The target is Pistil-specific extensin-like protein, from Mesangiospermae.

Target sequence: PPTPTLPPRSFVAVQGVVYCKSCKYVGIPTLLGASPLSGAVVELKCKSSKIKEVLLTTTDKHGYFFVMAPKTVTSYGAHKCRISLVSSRLKKCKKATNLNFGAVGSPLFNPVPLTIGKLPYLIYSVGPFAFEAEKKCYPY

Starting nanobody, numbered sequentially rather than by an antibody scheme: QVQLQESGGGLVQAGGSLRLSCAASGNTYALLSVGWYRQAPGKEREFVAAIFGDTYTDYADSVKGRFTISRDNAKNTVYLQMNSLKPEDTAVYYCASLMKPYWGQGTQVTVSS

All structures and binding effects here are computed, not measured, and may be mistaken.

Q: The binder's S33, in CDR1, hydrogen-bonds to target Q15 and packs against target Y64. What does S33A do?

A: It is predicted to improve binding and becomes the running best. A33 keeps the Y64 contact without the hydrogen bond, and binder F52 gains target I123. A small nonpolar group may suit this spot better than a hydroxyl.

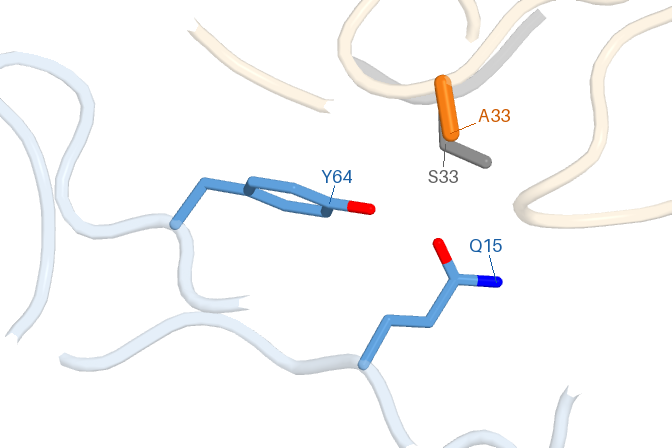
S33A beside target Q15 and Y64, with the old side chain gray, the new one orange and target residues blue. Throughout, dashed lines are the polar contacts of just the one model drawn; the text goes by what most predictions agree on, which may be fewer bonds.

Q: Binder L32 rests on target H62 and Y64. In CDR2, F52 contacts target Y64, F66, L114 and I123, while D54 touches target D60, K61 and H62. How do L32V, F52Y and D54F fare together?

A: They score far below the running best, and no reliable pose emerges. No single substitution can be blamed.

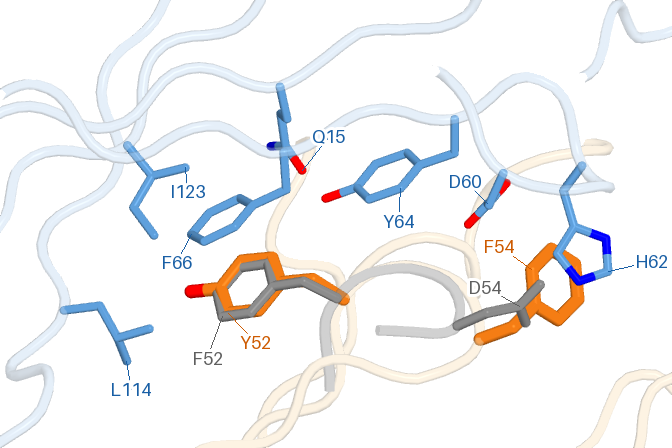
F52Y and D54F, laid onto the earlier pose, near target H62, Y64 and F66.

Q: Binder F52 lies on a largely hydrophobic patch, and D54 sits near the like charge of target D60. What follows from F52N with D54K?

A: The pair is predicted to weaken binding greatly, leaving the pose uncertain. Losing the aromatic ring may outweigh any attraction between lysine and D60.

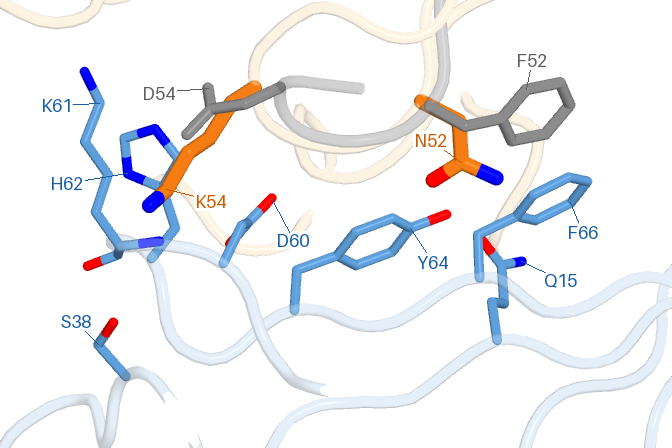
F52N and D54K, laid onto the earlier pose, near target D60, K61 and F66.

Q: In the binder's CDR2, A50 grazes target L114, and G53 grazes target D60 and Y64. What is the effect of A50G with G53S?

A: It is predicted to be strongly deleterious, with no dependable pose. Such light contacts explain little, though moving a glycine could change the loop's shape.

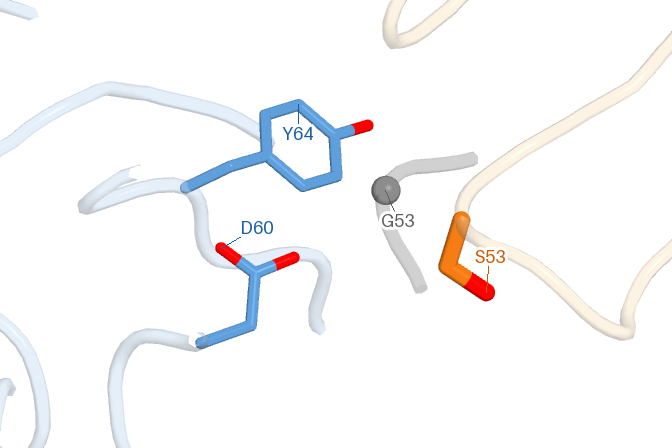
G53S with target D60 and Y64.

Q: What does F52Y do alone, adding a hydroxyl to the binder ring that meets target Y64, F66, L114 and I123?

A: It scores far below the running best and yields no trustworthy pose. The hydroxyl may be hard to accommodate with the neighboring binder residues as they stand.

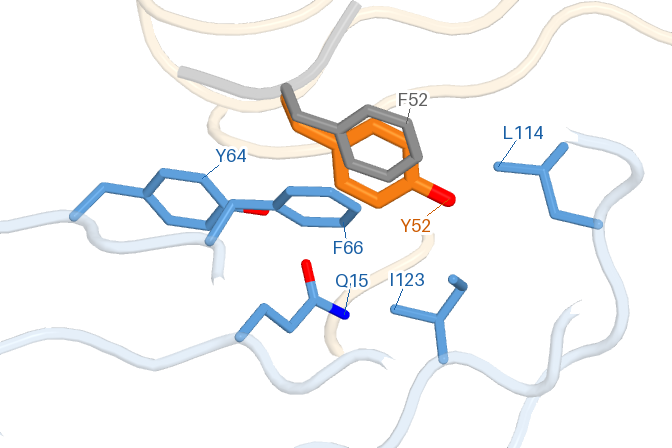
F52Y among target Y64, F66, L114 and I123.

Q: Binder Y29, in CDR1, touches target V17, L32 touches target H62 and Y64, and D54 hydrogen-bonds to target D60 and H62. How does a round of Y29H, L32I and D54N turn out?

A: It is predicted to impair binding severely. With no settled pose, the contacts cannot show which substitution is responsible.

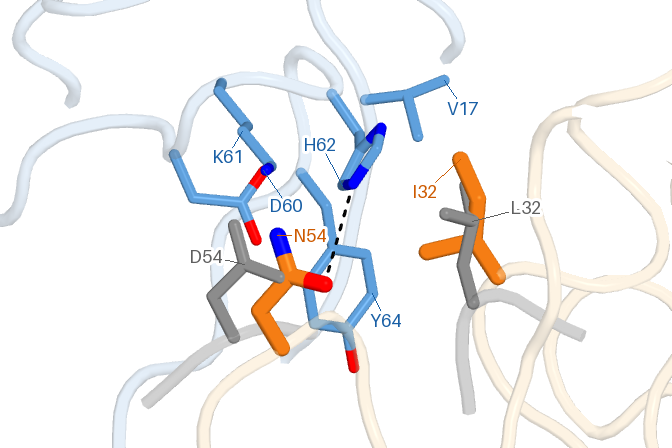
D54N and L32I near target D60, H62 and Y64.

Q: Binder L32 lies against target H62 and Y64, while D58 in CDR2 contacts target I116 and hydrogen-bonds to the backbone of target G117. What about L32F with D58K?

A: The variant scores far below the running best and cannot be placed with confidence. Added bulk, reversed charge or both could be at fault.

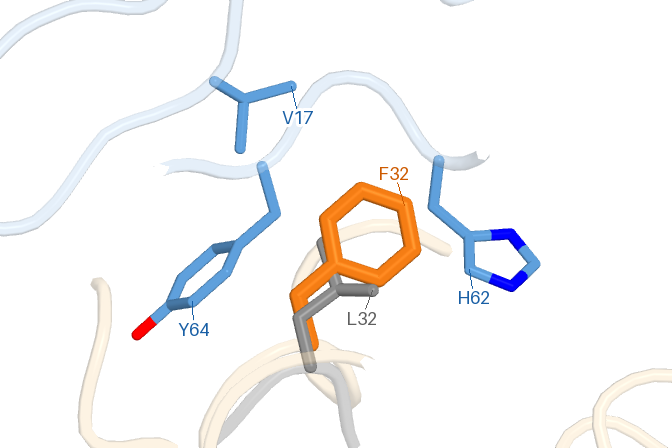
L32F near target V17, H62 and Y64.

Q: Binder G53 only brushes target D60 and Y64. What happens with G53M?

A: Binding is predicted to weaken sharply, and the pose is unresolved. As with the variant containing G53S, the loop may need glycine's flexibility or lack room for a side chain.

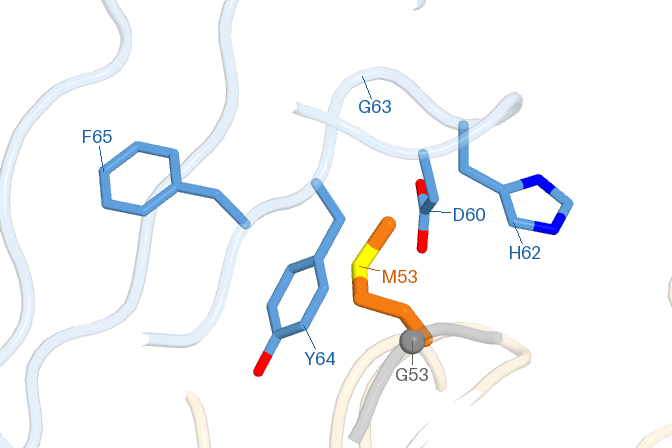
G53M, laid onto the earlier pose, near target D60, H62 and Y64.

Q: Binder F52 contacts target Y64, F66, L114 and I123, Y56 contacts target F66, M68 and I116, and D58 contacts target I116 and G117. What do F52Y, Y56F and D58P do together in CDR2?

A: They are predicted to strengthen binding greatly, and all three enter the running best. Y52 trades target Y64 for Q15, F56 lies on target F66, L114 and I116, and P58 meets L114. Binder Y29 gains target Y19 and P128, and M99 in CDR3 gains a backbone hydrogen bond to target N110. Binder D54 loses its hydrogen bond to target D60 and its contact with K61, and binder D61 its salt bridge to target K118.

A more hydrophobic CDR2 face probably lets the binder settle differently. Since F52Y alone scores poorly, its effect appears to depend on its neighbors.

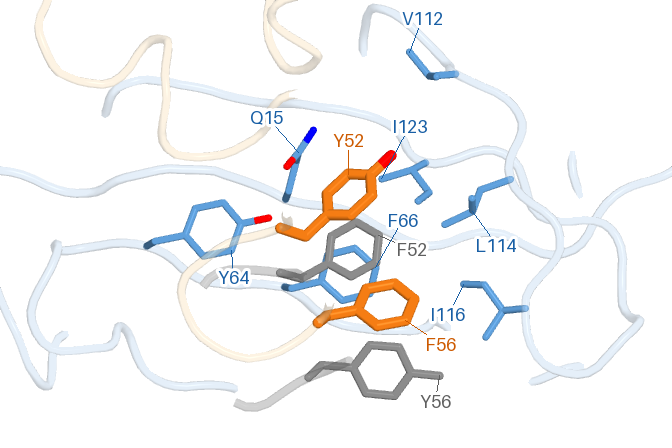
F52Y and Y56F against target Q15, F66, L114, I116 and I123.

Q: Binder A33 now lightly touches target Q15 and Y64, and P58 rests on target L114. What comes of restoring the starting residues with A33S and P58D?

A: The pair is predicted to be strongly deleterious. S33 regains its hydrogen bond to Q15, but D58 only skims target L114 and T115. Both positions may prefer nonpolar groups, though this round cannot separate them.

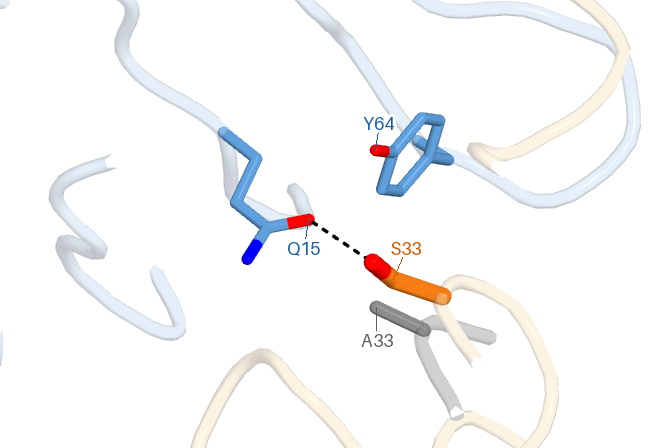
A33S beside target Q15 and Y64.

Q: Binder L31, in CDR1, has no consistent target contact, and D54 hydrogen-bonds to target H62 near D60. How do L31I and D54E fare?

A: They score above the running best and are carried forward. I31 likewise makes no stable contact. E54 keeps the hydrogen bond and also packs against H62, though it remains near D60. Its longer reach may help, but I31 could contribute indirectly.

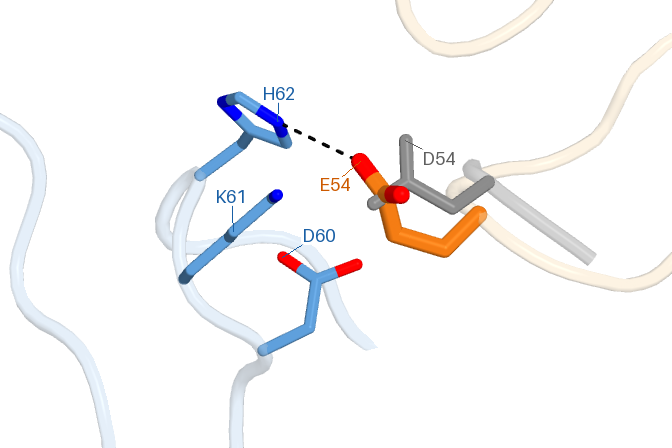
D54E with target D60, K61 and H62.

Q: Binder E54 leans on target H62, and P58 on target L114. What is the result of E54D with P58L?

A: Binding is predicted to weaken greatly. D54 gains a backbone hydrogen bond to target D60 but stops packing on H62, while L58 still meets L114. Binder T55 gains target F66, and M99 loses its packing on target S125. The shorter acid or the loss of proline's rigidity could be responsible.

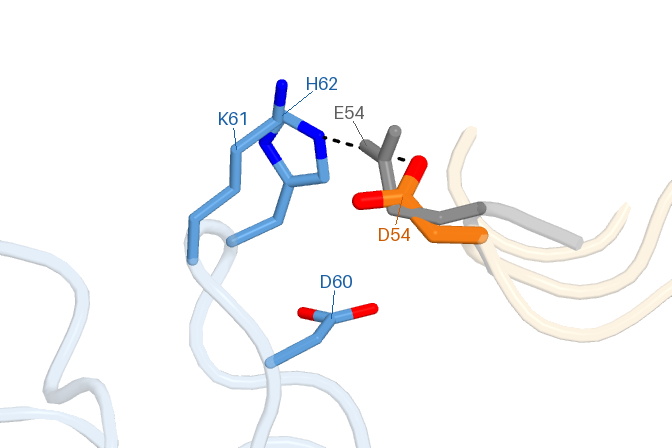
E54D with target D60, K61 and H62.

Q: Binder F56 sits on target F66, L114 and I116. What does F56Y do?

A: It scores far below the running best. Y56 only grazes L114 and I116. Binder Y52 loses target I123 and framework N73 loses target H62, although E54 gains a salt bridge to target K61. The hydroxyl probably suits this greasy patch poorly.

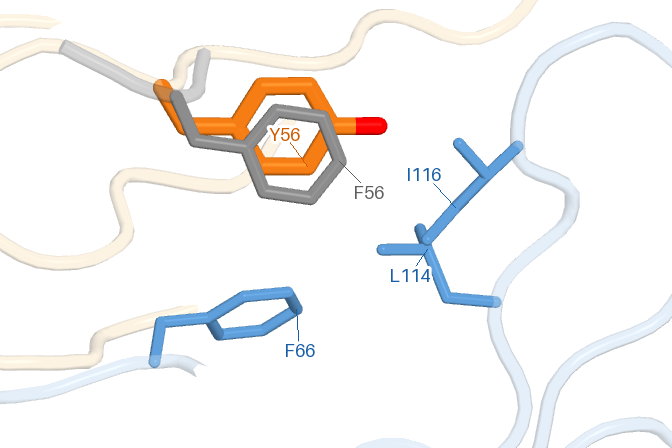
F56Y beside target F66, L114 and I116.

Q: And what does F56W do at that same patch of target F66, L114 and I116?

A: It is predicted to impair binding greatly. W56 keeps those contacts and adds target I123, but binder Y52 loses F66. Binder E54 swaps its hydrogen bond to target H62 for bonds to D60 and K61, and N73 also leaves H62. The larger ring seems to displace its neighbors.

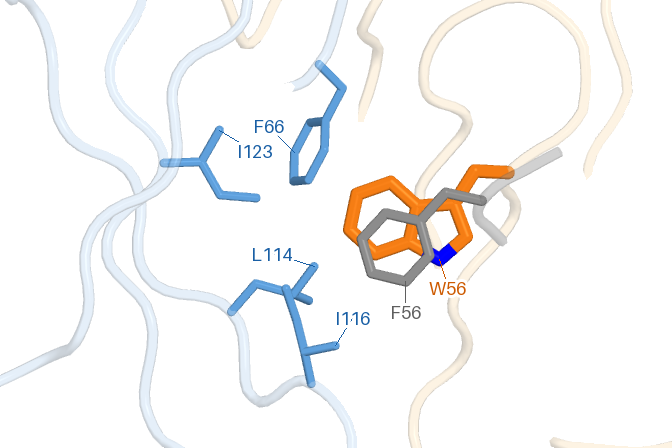
F56W among target F66, L114, I116 and I123.

Q: Binder L32 still contacts target H62 and Y64. How does L32F fare by itself?

A: It is predicted to be strongly deleterious. F32 touches the same residues, but binder M99 no longer packs against target V17 and S125. The extra bulk may push CDR3 out of place.

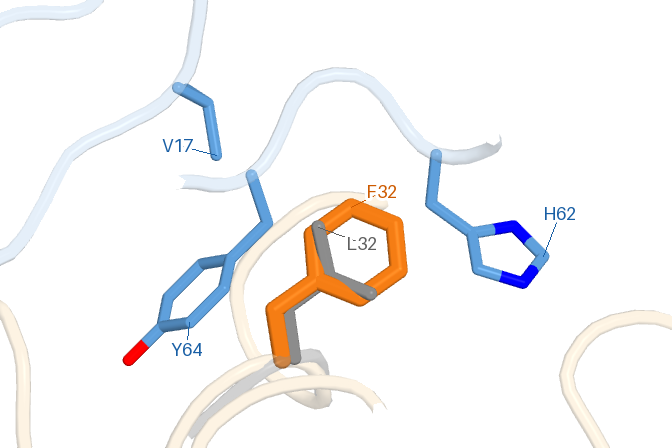
L32F with target V17, H62 and Y64.

Q: Binder L32 meets target H62 and Y64. In CDR3, L98 makes a backbone hydrogen bond to target Q15, and P101 touches target N110. What do L32P, L98I and P101V do?

A: They score far below the running best, with no credible pose. Exchanging prolines could reshape both loops, but the cause is not isolated.

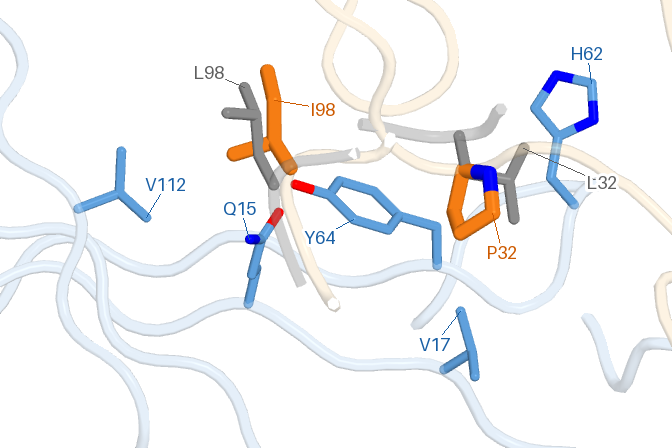
L98I and L32P near target Q15, H62 and Y64.

The best design overall carries L31I, S33A, F52Y, D54E, Y56F and D58P. It scores far above the start, and its predicted interface is confident.

Final sequence: QVQLQESGGGLVQAGGSLRLSCAASGNTYAILAVGWYRQAPGKEREFVAAIYGETFTPYADSVKGRFTISRDNAKNTVYLQMNSLKPEDTAVYYCASLMKPYWGQGTQVTVSS

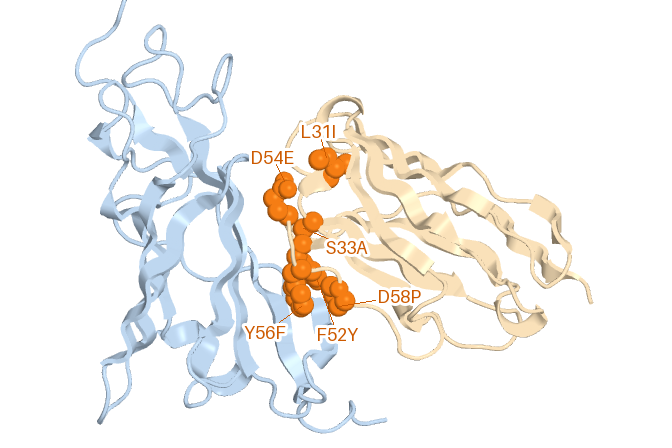
The final complex, with the target pale blue, the binder pale orange and side chains that differ from the start as orange spheres.

The predictions favor close-fitting, mostly nonpolar cover for the target's strand residues F66, L114, I116 and I123. The binder supplies it with phenylalanine at 56, proline at 58, framework F47 and, in that company, tyrosine at 52. Around target H62 and Y64, they favor leucine at binder 32, alanine at 33, glycine at 53 and probably glutamate at 54. Binder Y29 covers target V17, Y19 and P128, while L98 and M99 provide backbone hydrogen bonds to target Q15, N110 and S125.

They disfavor extra bulk at binder 32, 53 and 56, and a hydroxyl at 33 or 56. An added hydrogen bond or salt bridge does not appear to repay disturbed packing on this target.